# Substitutions in a nanobody against a Bradyrhizobium peptidase C58 protein

The target is a peptidase C58 YopT-type domain-containing protein from Bradyrhizobium.

Target sequence: MEEAGLEPAGEEKRFAFGKSSNVKSMVNEINEDGSNHLLSLYFAEGGAHTVATSASNGTTTLFDPNYGEFTVRSDPDQMASLLQSLANRYRNPNGQHLSTITTQRMQ

Starting nanobody, numbered sequentially along the chain: EVQLQASGGGLVQAGGSLRLSCAASGSSGMVYIMAWYRQSPGKERELVAKSFFRNTKYADSVKGRFTISNDAAKNTVDLQMNSLKPEDTAVYYCNARVYKGSGYTATNSDVWGQGTQVTVSS

All structures and binding effects reported here are computed, not measured.

## V31S and A59I

Binder Val31, in CDR1, rests against target Thr50 and Pro65, while Ala59, in CDR2, has no lasting contact. Predicted affinity for the V31S/A59I variant goes down, and the starting sequence remains the working design. The candidate cannot be placed reliably on the target. Serine may remove a useful nonpolar contact, although A59I could also contribute.

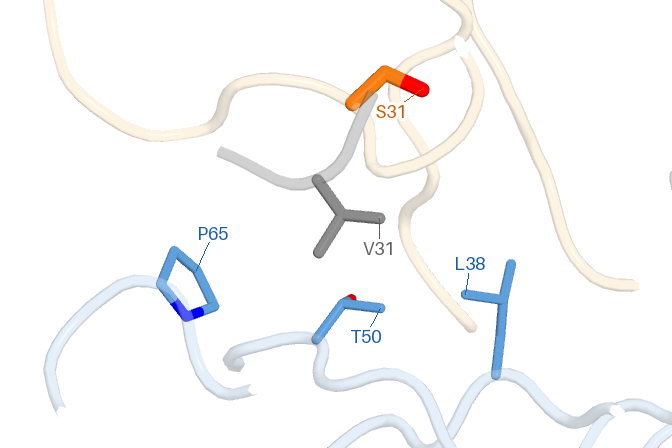
V31S near target Leu38, Thr50 and Pro65, with the old side chain in gray, the new one in orange and target residues in blue. Dashes in these pictures mark polar contacts in a single prediction; the text goes by what most predictions agree on, which may be fewer bonds.

## V31I, F52I and Y58H

Besides Val31, this candidate alters binder Phe52, which lies against target Leu6, Leu38 and Ala52, and Tyr58, which grazes target Met1. The model expects binding to fall, so none of the substitutions is kept. The binding mode becomes uncertain. Branched isoleucine may fit the nonpolar site at position 52 poorly, but its effect is not isolated.

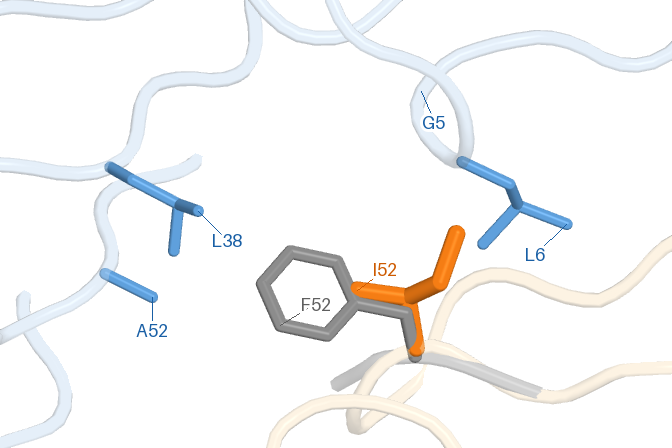
F52I, laid onto the earlier design's pose, near target Leu6, Leu38 and Ala52.

## I33E and A59Y

Binder Ile33, in CDR1, lightly touches target Leu6 and Met106, and Ala59 lies outside the interface. According to the structural model, the pair decreases binding, and it is dropped. No dependable complex emerges. A carboxylate beside these hydrophobic target residues is a plausible cause, as is the added bulk at position 59.

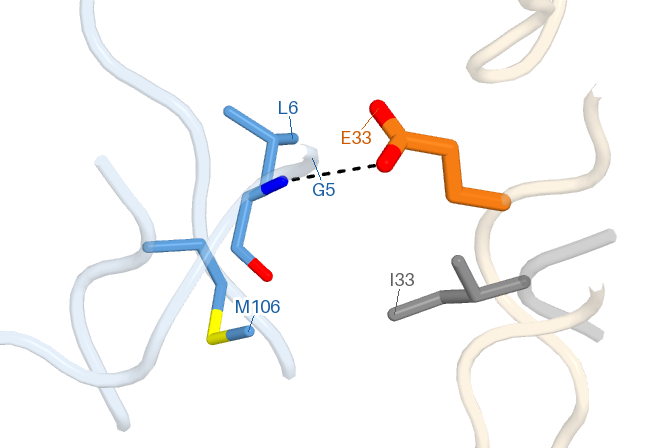
I33E near target Gly5, Leu6 and Met106.

## F52L and R54F

In CDR2, binder Phe52 covers target Leu6, Leu38 and Ala52, and Arg54 forms a salt bridge with target Glu69. Predicted binding strength for F52L/R54F seems lower than for the working design, which stands. The pose is again unresolved. Phenylalanine cannot replace the polar interactions of arginine, and leucine may fill position 52 less well.

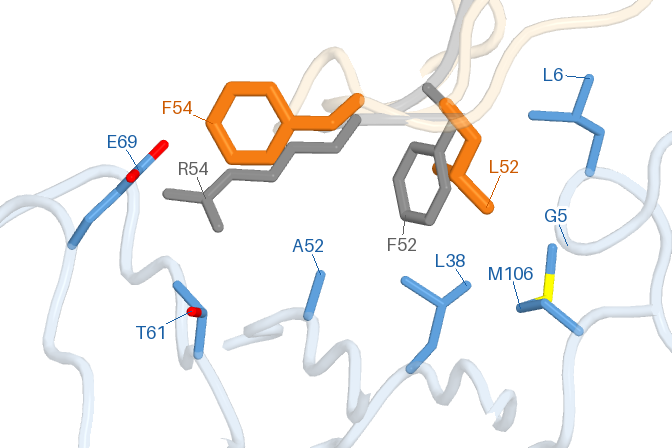
F52L and R54F, laid onto the earlier design's pose, near target Leu6, Leu38, Ala52 and Glu69.

## F53L, Y99R and G101H

Binder Phe53 contacts target Ser54, Thr61, Phe63 and Glu69. In CDR3, Tyr99 meets target Leu38, and Gly101 skims target Ala48, His49 and Thr50. Compared with the working design, the candidate shows a large gain in predicted affinity and replaces it.

The pose shifts, with binder Met30 taking over from Val31 at target Thr50 and also reaching Val51 and Phe63. Leu53 settles against target Ala52, Thr53, Ser54 and Phe63. Arg99 forms a salt bridge with target Glu12, hydrogen-bonds to Ser40 and Gln104, and lies along Leu38 and Thr50. His101 hydrogen-bonds to target Thr50 and contacts Ser40, Ala48 and His49. These polar partners probably anchor CDR3, although the gain belongs to the three substitutions together.

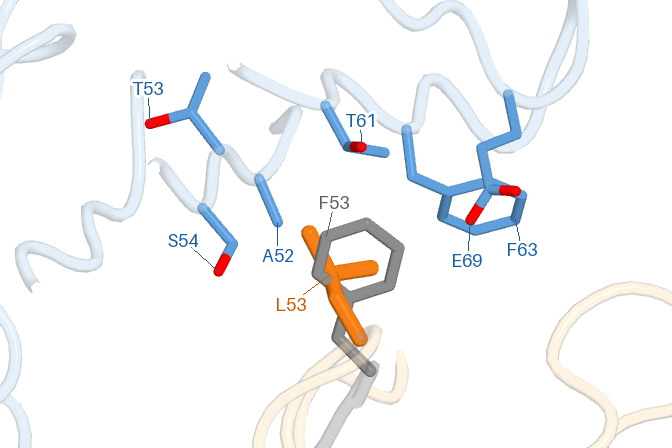
F53L near target Ala52, Thr53, Ser54, Phe63 and Glu69.

## L53F and H101P

Binder Leu53 sits on the target strand from Ala52 to Ser54 and on Phe63, while His101 hydrogen-bonds to target Thr50. Introducing L53F and H101P is predicted to impair binding, so both are discarded. Phe53 leaves that strand and touches target Phe63 and Glu69. Pro101 retains target Ser40 and Ala48 but loses His49 and the hydrogen bond, which its side chain cannot form. Either loss could account for the decline.

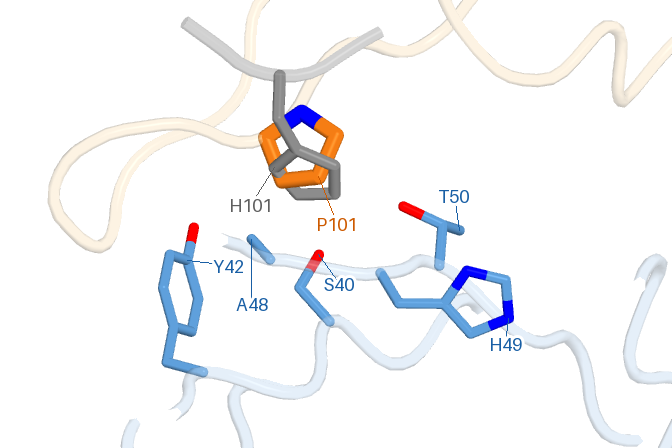
H101P near target Ser40, Ala48, His49 and Thr50.

## M30F and D110E

Binder Met30, in CDR1, contacts target Thr50, Val51, Phe63 and Pro65, whereas Asp110, in CDR3, has no persistent partner. Predicted affinity for the M30F/D110E variant goes up, and it becomes the working design. Phe30 exchanges target Val51 for Leu38 and Ala52, and binder Lys50 gains a hydrogen bond to the target Leu6 backbone. Glu110 stays off the interface. A rigid ring filling a largely nonpolar patch is the likelier explanation, though M30F is not tested alone.

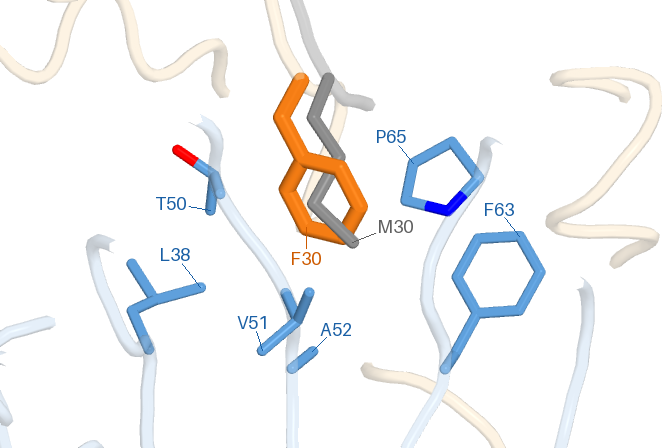
M30F near target Leu38, Thr50, Ala52, Phe63 and Pro65.

## R97Y and H101T

In CDR3, binder Arg97 forms a salt bridge with target Glu7. His101 hydrogen-bonds to target Ser40 and Thr50 and contacts Tyr42, Ala48 and His49. For R97Y/H101T, the model expects binding to fall, and the pair is rejected. Tyr97 only brushes target Glu7, and Thr101 keeps just Ala48. Threonine is probably too short to span the histidine site, while the cost of the lost salt bridge cannot be separated here.

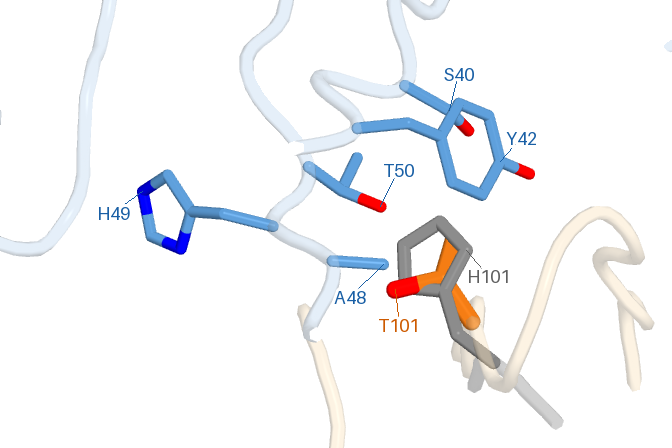
H101T near target Ser40, Tyr42, Ala48, His49 and Thr50.

## R99Y and Y104V

Binder Arg99 engages target Glu12, Ser40 and Gln104 through its charged end. Tyr104, also in CDR3, rests on target Tyr42 and makes backbone hydrogen bonds with Arg14 and Tyr42. According to the structural model, these substitutions sharply decrease binding, and neither is retained. Tyr99 preserves the packing against target Leu38 and Thr50 but none of the polar interactions, and Val104 disengages. Packing alone appears insufficient at position 99.

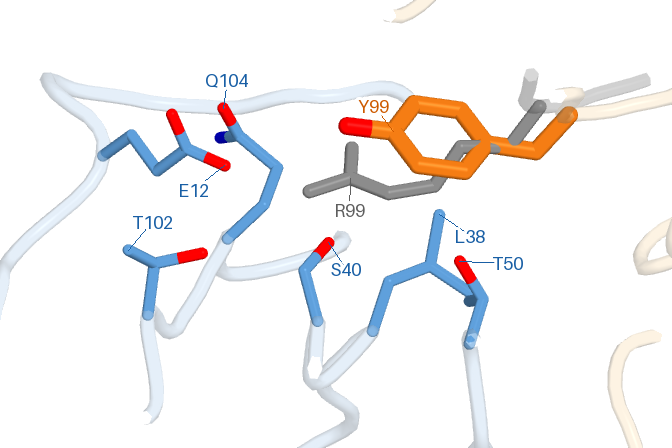
R99Y near target Glu12, Leu38, Ser40, Thr50 and Gln104.

## Y32D and Y58F

Binder Tyr32, in CDR1, lies against target Pro8, Leu38 and Met106, while Tyr58 now has no stable contact. Modelled binding strength for Y32D/Y58F seems lower than for the working design, which is kept. Asp32 reaches only target Leu38, Phe58 stays unengaged, and binder Arg97 loses its salt bridge to target Glu7. A short, charged side chain probably suits this hydrophobic surface poorly.

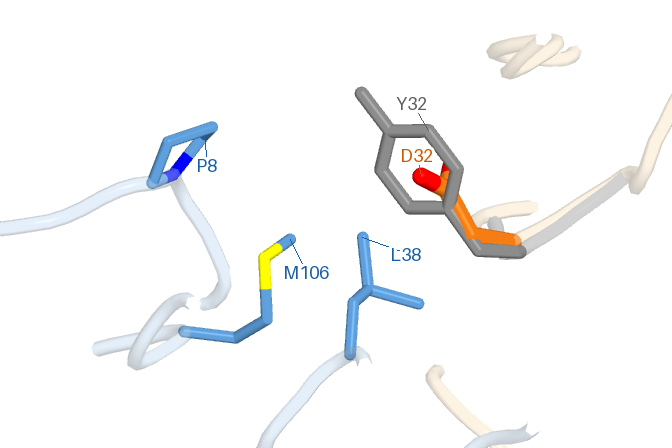
Y32D near target Pro8, Leu38 and Met106.

## R99Y and A106S

The replacement of binder Arg99, the partner of target Glu12, is now paired with a change at Ala106, which lightly touches target Glu12, Ser40 and Tyr42. Relative to the working design, the candidate shows a large loss of predicted affinity and is set aside. Tyr99 hydrogen-bonds to target Glu12 but not to Ser40 or Gln104, and Ser106 remains peripheral. Both R99Y candidates drop steeply, suggesting that a neutral hydroxyl cannot stand in for the arginine's charge and hydrogen bonds.

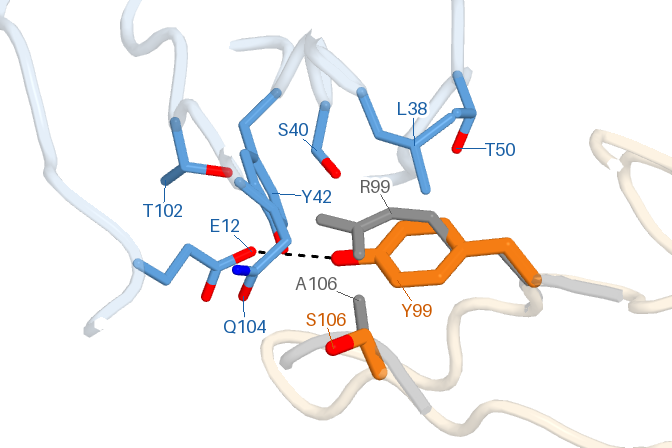
R99Y and A106S near target Glu12, Ser40, Tyr42 and Gln104.

## Y32W and L53K

Binder Tyr32 covers target Pro8, Leu38 and Met106, and Leu53 contacts target Ala52, Thr53 and Phe63. When introduced into this binder, Y32W and L53K are predicted to impair binding severely, so the working design stands. Trp32 keeps the tyrosine's contacts and adds a hydrogen bond to the target Leu6 backbone. Lys53 retains only target Phe63, which binder Phe30 no longer touches. A charge in this nonpolar region is the more evident liability, although tryptophan's bulk may contribute.

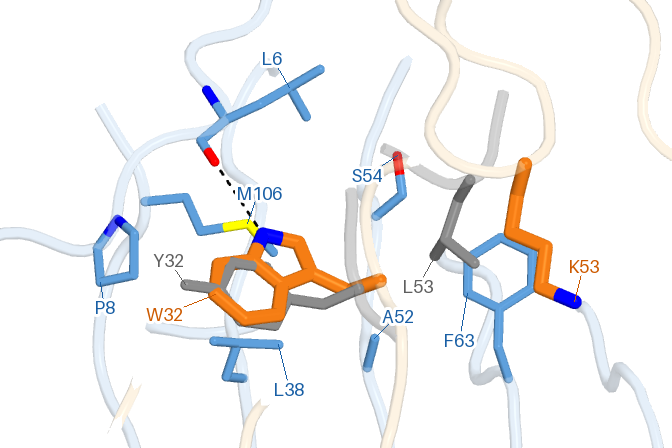
Y32W and L53K near target Leu6, Pro8, Leu38, Ala52, Phe63 and Met106.

## Y32F and R97H

These substitutions remove the hydroxyl of binder Tyr32, beside target Pro8, Leu38 and Met106, and replace Arg97, the partner of target Glu7. Predicted affinity for the variant stays about the same, and it is not adopted. Phe32 reproduces the tyrosine's contacts, whereas His97 only grazes target Glu7 and Pro8. Both the hydroxyl and this salt bridge appear dispensable, which points toward H101T in the earlier R97Y/H101T decline.

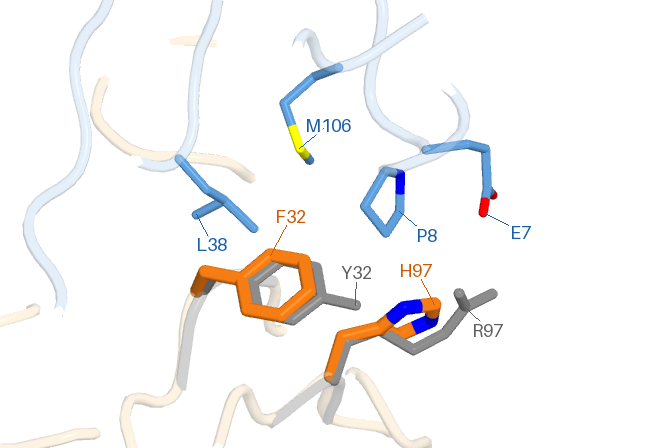
Y32F and R97H near target Glu7, Pro8, Leu38 and Met106.

## L53S and T105Y

Binder Leu53 lies against target Ala52, Thr53 and Phe63, and Thr105, in CDR3, is at the edge of target Tyr42. For L53S/T105Y, the model expects binding to fall, and the pair is dropped. Ser53 makes only a faint contact with target Ser54, and Tyr105 is as marginal as threonine. Serine probably leaves the leucine site underfilled.

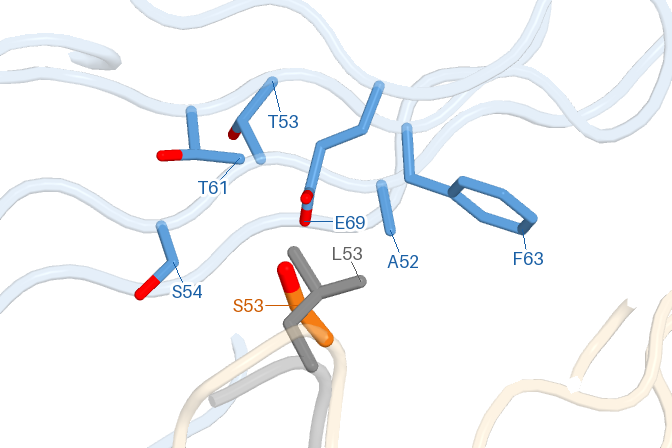
L53S near target Ala52, Thr53, Ser54 and Phe63.

## N55D and Y104G

Binder Asn55, in CDR2, touches target Leu6 and hydrogen-bonds to Asn36 and Ser54. Tyr104 rests on target Tyr42, with backbone hydrogen bonds to Arg14 and Tyr42. According to the structural model, N55D/Y104G increases binding, and it becomes the working design.

Asp55 gives up target Ser54 but keeps Leu6 and the hydrogen bond to Asn36, against which it now also packs. Gly104 retains only a trace of contact with target Tyr42. Binder Phe52 gains target His37, and Leu53 gains Ser54 and Thr61. CDR2 may seat more closely, but the contacts do not show which substitution is responsible.

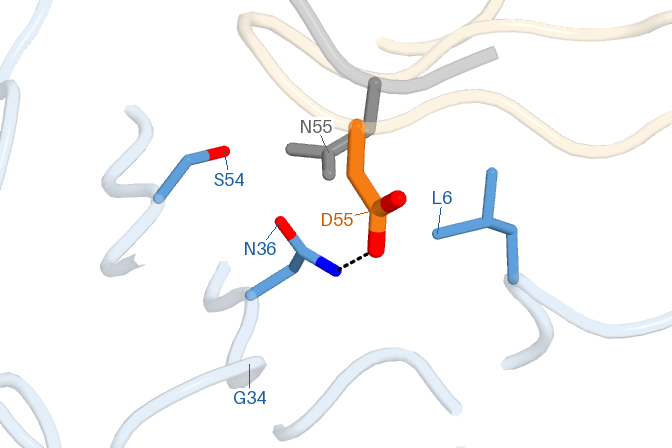
N55D near target Leu6, Asn36 and Ser54.

## V31I, L53F and D55N

Binder Val31 is now off the interface, Leu53 spans target Ala52 to Ser54, Thr61 and Phe63, and Asp55 contacts target Leu6 and Asn36. Computed binding strength for this candidate seems lower than for the working design, which is retained. Ile31 stays unengaged, Asn55 regains its hydrogen bond to target Ser54, and Phe53 adds target Leu62 and Glu69. However, binder Arg54 loses its packing and backbone hydrogen bond with target Ser54. The larger ring may unsettle CDR2, although reversing N55D could also matter.

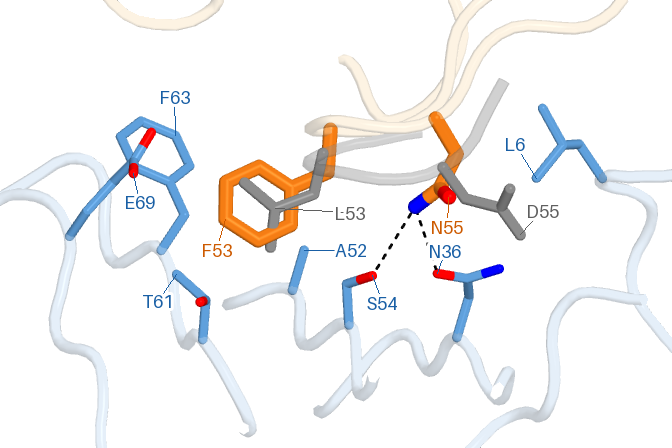
L53F and D55N near target Asn36, Ser54, Thr61, Phe63 and Glu69.

## F30L and R54N

Binder Phe30 covers target Leu38, Thr50, Ala52, Phe63 and Pro65, and Arg54 hydrogen-bonds to target Ser54, Ser56, Thr59 and Thr61. Compared with the working design, F30L/R54N shows essentially no change in predicted affinity and is not carried forward. Leu30 occupies much the same patch, trading target Leu38 for Val51. Asn54 keeps only a hydrogen bond to target Thr61. The arginine's network may contribute less than its extent suggests, unless the two substitutions offset each other.

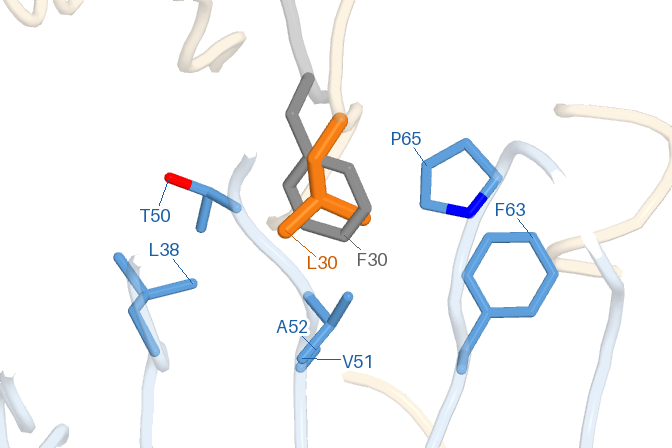
F30L near target Leu38, Thr50, Val51, Ala52, Phe63 and Pro65.

## Y32F and F52M

Binder Tyr32 contacts target Leu38 and Met106. Phe52 lies among target Leu6, Asn36, His37, Leu38, Ala52 and Met106, with a backbone hydrogen bond to Ser54. Introducing Y32F and F52M has no appreciable predicted effect on binding, and the working design stays. Phe32 matches tyrosine, and Met52 preserves everything except the contact with target Ala52. Flexible methionine may adapt better than isoleucine or leucine, though those were tried with other substitutions and before the pose shifted.

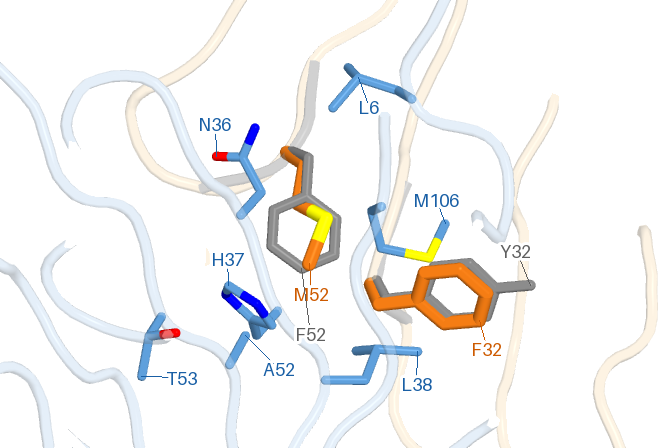
F52M and Y32F near target Leu6, Asn36, His37, Leu38, Ala52 and Met106.

## F30S, K50M and A59L

Binder Phe30 fills the patch around target Phe63, and Ala59 has no target partner. Lys50, in CDR2, forms a salt bridge with target Glu7, hydrogen-bonds to the Gly5 backbone and touches Leu6. Predicted affinity for this variant goes down steeply, and it is rejected. Ser30 retains only target Thr50, now with a hydrogen bond to its backbone. Met50 touches target Gly5 and Leu6 without polar interactions, and Leu59 stays unengaged. The vacated patch and the lost charge probably both contribute.

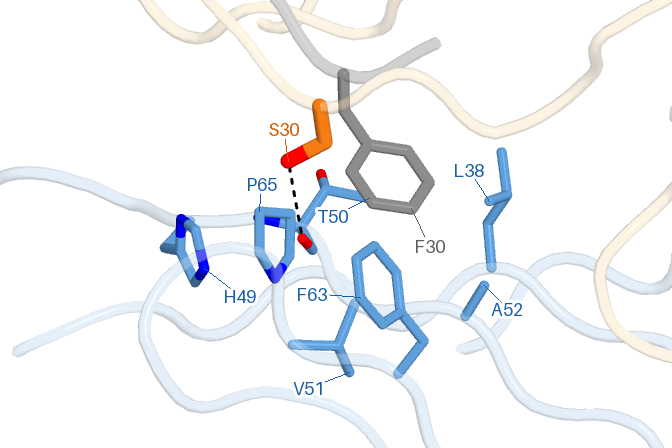
F30S near target Leu38, Thr50, Ala52, Phe63 and Pro65.

## Final design

The best design overall is the N55D/Y104G candidate, which also carries M30F, F53L, Y99R, G101H and D110E. Its predicted binding is far stronger than that of the starting nanobody, and its interface is modelled with confidence.

Final sequence: EVQLQASGGGLVQAGGSLRLSCAASGSSGFVYIMAWYRQSPGKERELVAKSFLRDTKYADSVKGRFTISNDAAKNTVDLQMNSLKPEDTAVYYCNARVRKHSGGTATNSEVWGQGTQVTVSS

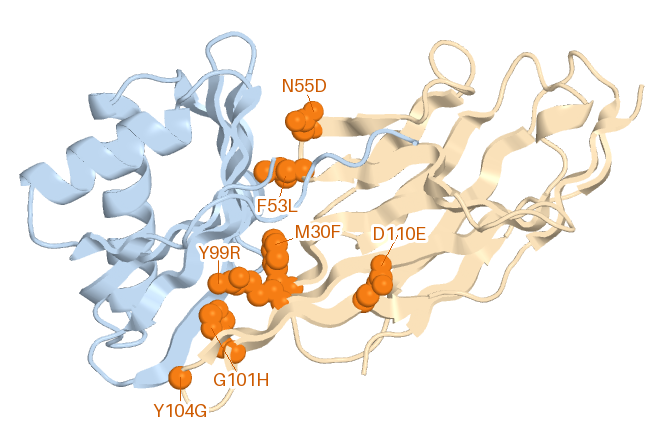
The final complex, with the target in pale blue, the binder in pale orange and side chains that differ from the start as orange spheres.

## What the predictions favor against this target

The predictions favor hydrophobic coverage of the target surface around Leu6, Leu38, Ala52, Phe63 and Met106. On the binder, this means phenylalanine or leucine at position 30, tyrosine or phenylalanine at 32, phenylalanine or methionine at 52, and leucine at 53. Candidates with serine at 30 or 53, or a charge at 32, 33 or 53, are all predicted to bind less well. So are those that restore phenylalanine at 53, even when it touches more of the target.

Among polar contacts, the strongest support is for binder Arg99 against target Glu12 and Ser40, followed by His101 against target Ser40 and Thr50. Binder Lys50 near target Glu7 and Asp55 at target Asn36 are also worth keeping, while positions 54, 97 and 104 appear more tolerant. Because every candidate combines substitutions, these preferences are inferences. Overall, the predictions favor keeping the hydrophobic positions filled and uncharged, and avoiding tyrosine at 99 and short side chains at 101.